Designing a Minibinder Against the Thioesterase THEM4

The binding site on acyl-coenzyme A thioesterase THEM4 from Actinomycetes poses a problem of mixed chemistry. Its helices and loops present aromatic and aliphatic side chains alongside charged groups and exposed backbone. A binder has to cover nonpolar surface while compensating any polar groups it strips of water. All structures and outcomes here are computed predictions, and none comes from an experiment.

The target sequence is: MLAGWRQDPDVSRGVGATLPSHHSHCLGCGAENPHGHHLVVTRNAPDTVVATHTFDARHVGAPGIAHGGAVATVFDDLFGFLLYSIGDLAVTRKLDVEYLSPVLLGLEYTLQASIAERAGRKIHMAATLQASDGALVARSGALFVTVDFEHFKGPGRPS

The starting binder, 63 residues long, is: QRPEDLSVSEFKKLAKEKRRNGTWTEEDAAANDIMYRRAKRRGDEIAAYLLMKIKYANAEALR

In silico complex, binder last:
């Protein structure tokens, strides 16, 4: 193989790459889930991911306003993509969301999440939801905790 | 022993160590791909999920 040249940072899996969805039917990013948000998430720095998202009638919480749980879903899903920077399995221990302004249906928002701190098995993450004019509309923090591969194979879990 | 002959749990540990100390190679990446394809063929979606995260984490280390 003439691969020496191809060992270069032109690797599609580095910064700039679109990251694989968590599952084809994931509520946040699964392209095959008709009820899902269909997030497409890109790595824009080693520990940072971004996406754009427009909430629609499937995500109504109040007239013209996205459900707070739908906003939380896209934050939680986005945080999961940071595990591509870790190379491990982890589960959400805590998710907090601060709703600063109404999230309106039909408008495009920008999501950004990053790893804030890593300490042993704990991964602290932070994210923002910004309107097209740059206004901060919501923000989120999460604590993810790494788990062993065998933990995921427990009773009642998909294999 | 070849890297792709390790258990998935053992391979994860090896990959983290090689990322940390800068010794991840193209042979390791090829083993990761082999293990991923094996996991997909046997329907082990959790293993496939983990191996894909390892692939992306160590792609950054090669830069």

Design 1. With K12W+D44W+I46V, the binder is predicted to bind less readily than the starting design. W12, in helix 1, hydrogen-bonds to target G87 and D88 and reaches L89, D148 and F149, but gives up the lysine's salt bridge to D88. W44 meets target S159, and V46 keeps the isoleucine's partners. Binder K16 and A47 lose packing contacts. The missing charge pair may matter, though the three edits cannot be separated.

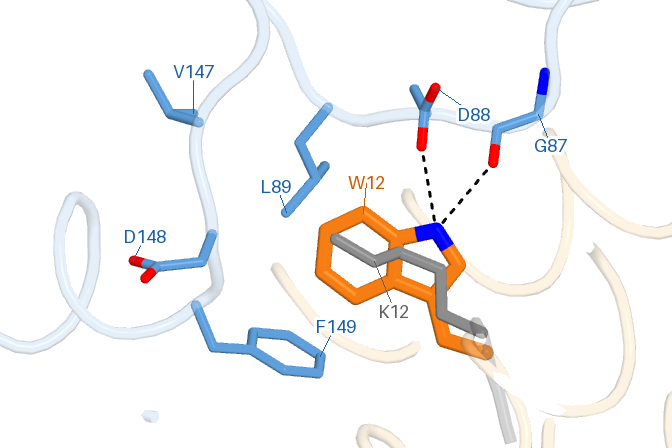
K12W near target G87, D88, L89 and F149, with the old side chain gray, the new one orange and target residues blue. In every panel, a dashed line is a polar contact in that particular model; the text goes by what most predictions agree on, which may be fewer bonds.

Design 2. According to the prediction, the M52K variant binds far worse than the starting design. In helix 3, lysine lies against target P20 and Y84 just as methionine does, so the contacts do not explain the loss.

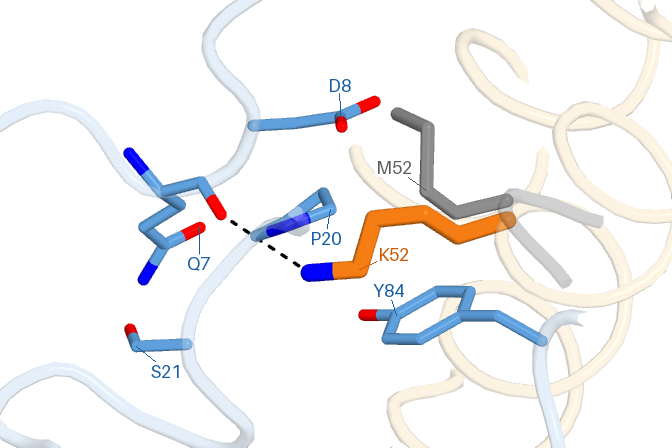
M52K beside target P20, S21 and Y84.

Design 3. Carrying R19E, the modelled complex appears far less stable. The helix 1 arginine hydrogen-bonds to the backbone of target S85 and I86, whereas the variant cannot be placed reliably on the target. Glutamate cannot donate hydrogen bonds to backbone carbonyls, which probably accounts for the difference.

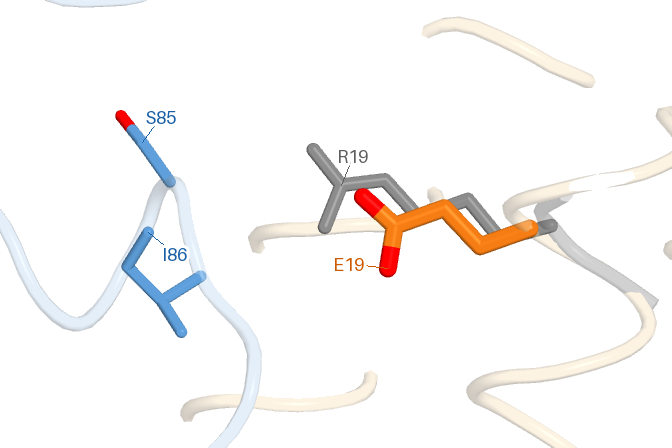
R19E, overlaid on the earlier pose, near target S85 and I86.

Design 4. With E26L+E45R+Y56F, the binder is expected to bind far less readily. Originally, Y56 rests on target L19, P20 and Y84, E45 only grazes target S159, and E26 has no lasting partner. The variant settles into no clear arrangement, and the loss cannot be assigned to one edit.

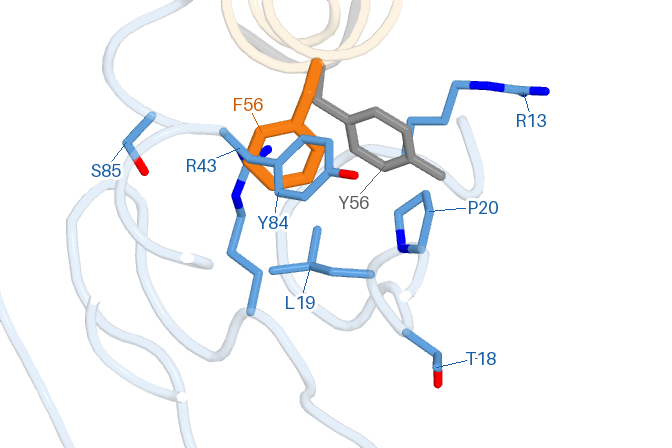
Y56F, overlaid on the earlier pose, among target L19, P20 and Y84.

Design 5. The prediction has R19Y+A47W+R63G binding worse than the starting design. W47 extends the alanine's contact with target F149 to K153 and P158, and position 63 stays out of the interface. Y19, however, loses the arginine's hydrogen bonds to the target backbone, a plausible cost given design 3.

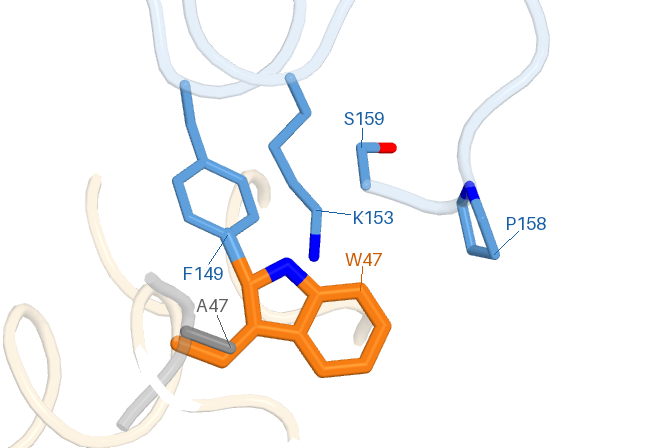
A47W beside target F149, K153 and P158.

Design 6. Carrying K55W, the computed complex appears about as stable as the starting one. The lysine has no consistent partner, while tryptophan lies against target W5 and R6. Added contact need not bring a net gain, and the edit is not kept.

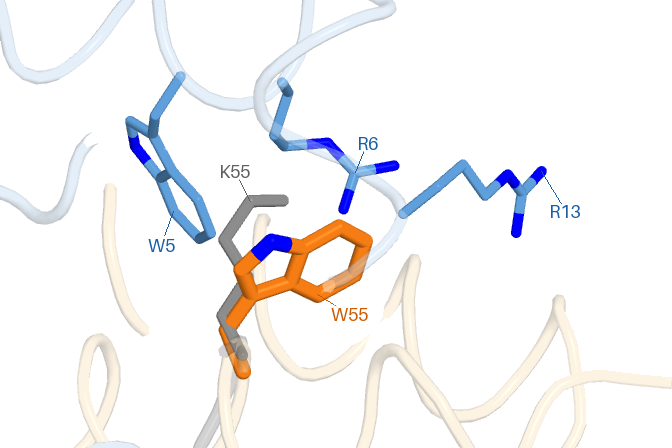
K55W near target W5, R6 and R13.

Design 7. With D44Q+E60Y+R63Y, the binder is predicted to bind far less readily. Before the edits, E60 rests on target G14, D44 brushes target F149, and R63 makes no regular contact. Afterwards the binder's placement is uncertain, leaving no new contacts to interpret.

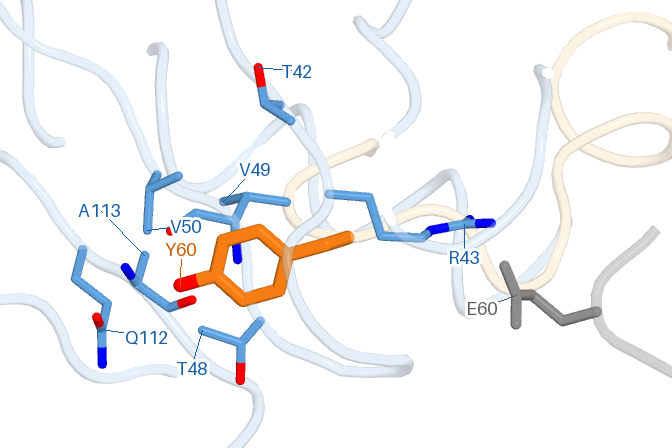
E60Y, overlaid on the earlier pose, near target T42, R43 and V49.

Design 8. According to the prediction, the D44A variant binds far worse than the starting design. It has no dependable binding position, which the aspartate's faint contact with target F149 cannot explain. D44 sits in the loop just before helix 3, where aspartate often caps a helix, so its role may be to support the binder's own structure.

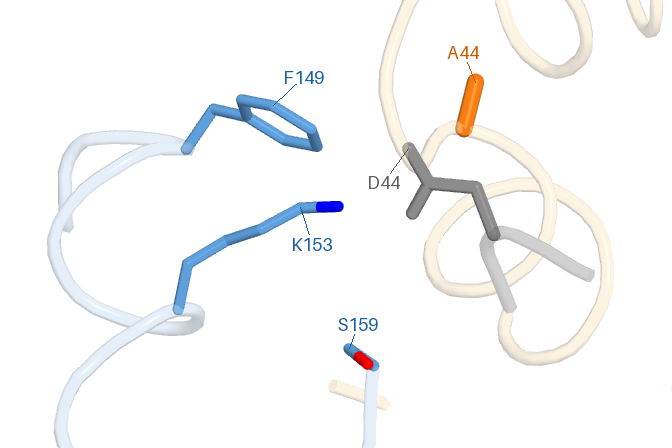
D44A, overlaid on the earlier pose, near target F149, K153 and S159.

Design 9. Carrying S9D, the modelled complex appears about as stable as before. The helix 1 serine scarcely reaches the target, whereas aspartate lies along target D148, F149 and E150 and hydrogen-bonds to the backbone of the last two. Binder A59 also meets target R13. Repulsion from the two acidic target residues may cancel these gains, and the edit is dropped.

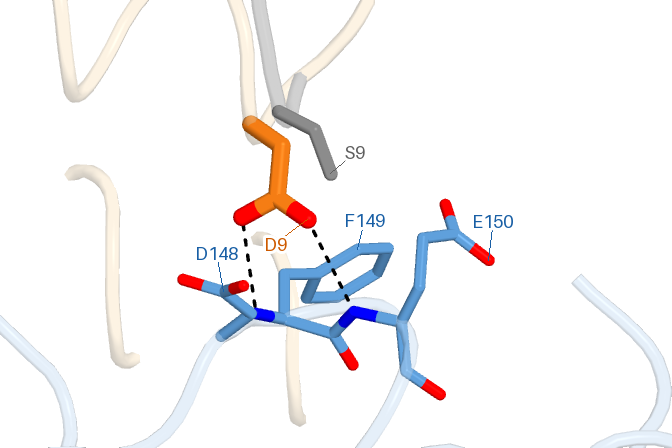
S9D beside target D148, F149 and E150.

Design 10. With Y56F alone, the binder is expected to bind much as before. Phenylalanine retains target L19, P20 and Y84, adds R13, and hydrogen-bonds through its own backbone to target R43. The hydroxyl thus seems dispensable, and the loss in design 4 probably involves the other edits. The starting design remains the best design so far.

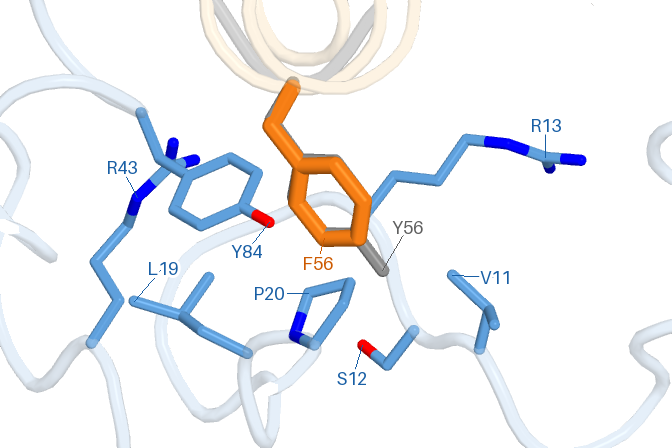
Y56F among target R13, L19, P20, R43 and Y84.

Design 11. The prediction has M52K+K55R+E60L binding better than the best design so far. L60 keeps the glutamate's contact with target G14 and adds R43, P46 and S85. R55 reaches target V11, and K52 stays on target P20 and Y84. Elsewhere, binder A57 gains target S85, K16 loses its salt bridge to target D88, and R19 no longer sits near the like charge of target R118.

Since M52K alone fares badly, its effect seems to depend on its companions. Leucine's broader nonpolar packing is a likely contributor, but no variant isolates it. All three edits are carried forward.

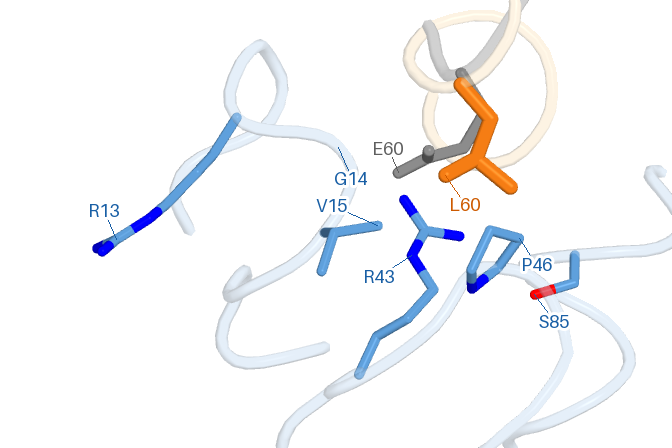
E60L among target G14, R43, P46 and S85.

Design 12. Carrying K53L, the computed complex appears more stable than that of design 11. Leucine, in the middle of helix 3, keeps target L83, Y84 and G87 and adds L89, although binder Y49 loses target H22. This patch is largely nonpolar, so leucine probably fills it without the cost of burying a charge. The edit is kept, making this the best design so far.

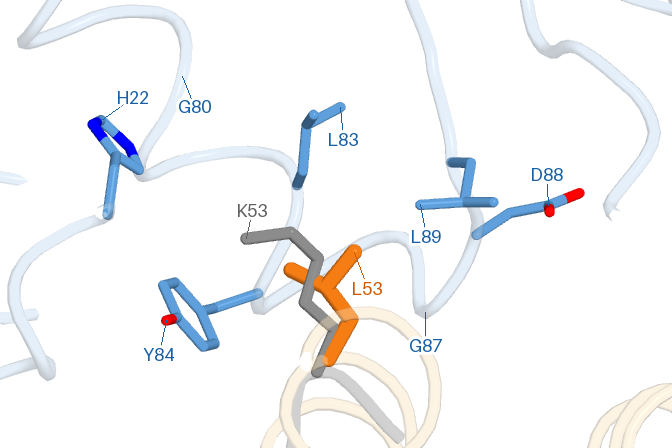
K53L among target L83, Y84, G87 and L89.

Design 13. With A57G, the binder is predicted to bind far less readily than design 12. Alanine rests on target S85 and shares a backbone-to-backbone hydrogen bond with target Y84, while glycine only skims the surface. The binder shifts, and its R19, Y56 and L60 lose target I86, L19 and G14 respectively, despite new contacts elsewhere. Losing the methyl group may both remove packing and loosen helix 3.

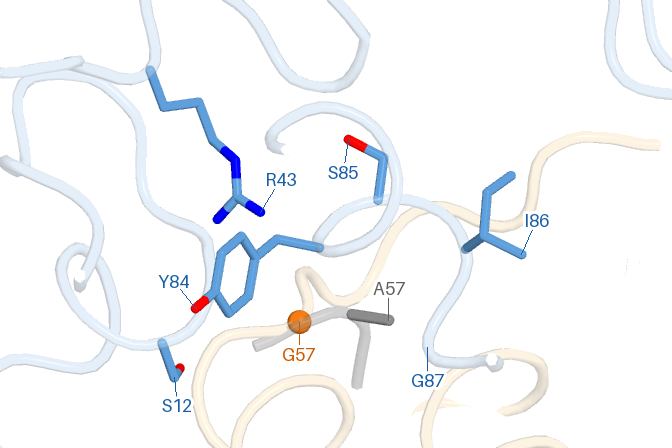
A57G near target R43, Y84 and S85.

Design 14. According to the prediction, the D44A+I46V+Y56Q variant binds far worse than design 12. No reliable arrangement emerges. The edits shorten the side chain on target F149 and F152 and remove the ring from target L19, P20 and Y84. Either change could hurt, but D44A alone causes a similar loss in design 8.

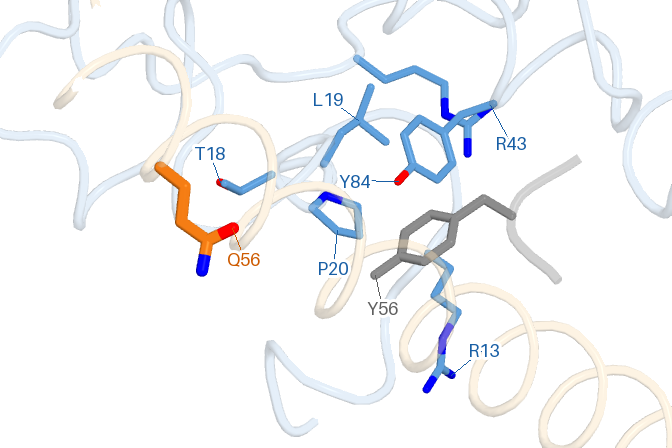
Y56Q, overlaid on the earlier pose, near target L19, P20 and Y84.

Design 15. Carrying R19Y+K52T+L60M, the modelled complex appears far less stable than that of design 12. Y19 loses the hydrogen bond to the backbone of target I86, and T52 trades target P20 for W5. M60 holds target R43 and P46 but releases G14 and S85. These losses may together outweigh the restored salt bridge between binder K16 and target D88.

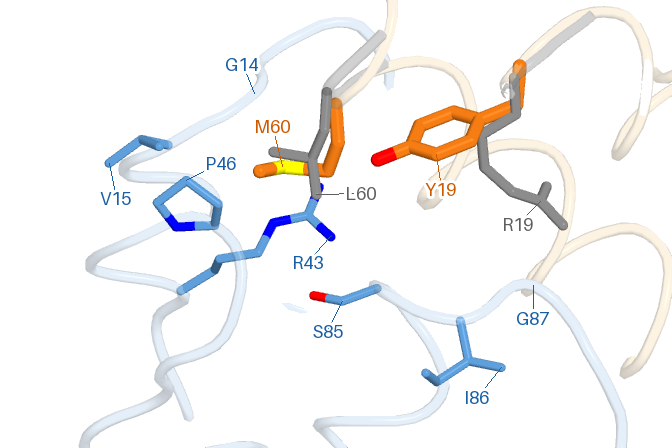
L60M and R19Y with target G14, R43, P46, S85 and I86.

Design 16. With K52R+R55Y+L60E, the binder is expected to bind less readily than design 12. R52 adds hydrogen bonds to target Y84 and the S21 backbone. Y55 engages target W5 and R13, whereas R55 has no steady partner in design 12. E60 forms a salt bridge with target R43 and a hydrogen bond to the V15 backbone, but the leucine's packing disappears and binder A57 loses target S85. The new polar bonds must compete with water and may not repay the lost nonpolar contact.

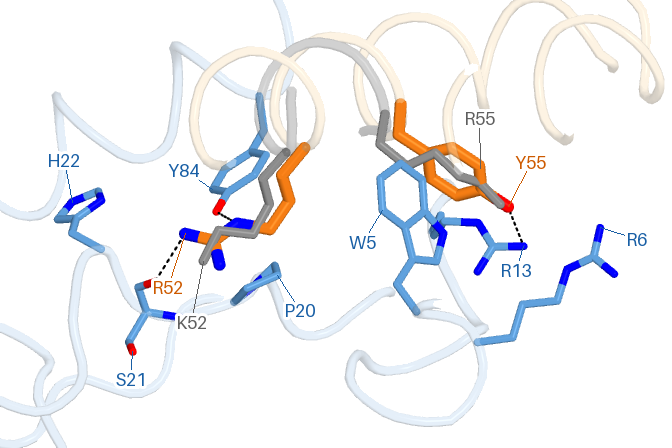
K52R and R55Y near target W5, R13, P20, S21 and Y84.

The best design overall is design 12, which carries M52K+K53L+K55R+E60L. It is predicted to bind far better than the start, and its interface is modelled with confidence.

Its sequence is: QRPEDLSVSEFKKLAKEKRRNGTWTEEDAAANDIMYRRAKRRGDEIAAYLLKLIRYANALALR

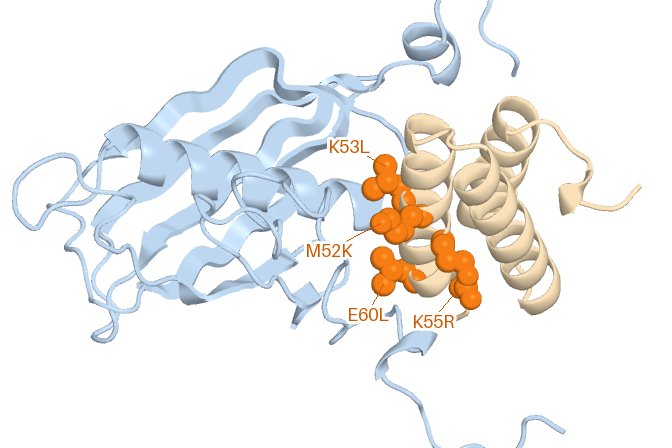
The final complex, with the target pale blue, the binder pale orange and side chains that differ from the start as orange spheres.

The predictions favor a binder whose helix 3 presents a mostly nonpolar face. Leucine at 53, against target L83, Y84, G87 and L89, is the only gain traced to a single edit. Leucine at 60, against target G14, R43, P46 and S85, is supported only in combination, as are K52 and R55. Position 56 accepts tyrosine or phenylalanine over target L19, P20 and Y84, and position 57 favors alanine over glycine. Binder V8, I46, A47 and L50 gather around target F149, and Y49 covers target L89, though none is tested alone.

The favored polar residues are arginine at 19, bonding to the backbone of target I86, aspartate at 44, perhaps as a helix cap, and, less certainly, lysine at 12, paired with target D88. The predictions argue against replacing binder R19 or D44, putting glycine at 57, or introducing lysine at 52 on its own. Extra aromatic contacts at the rim and acidic side chains beside target D148 and E150 bring no predicted benefit in these designs.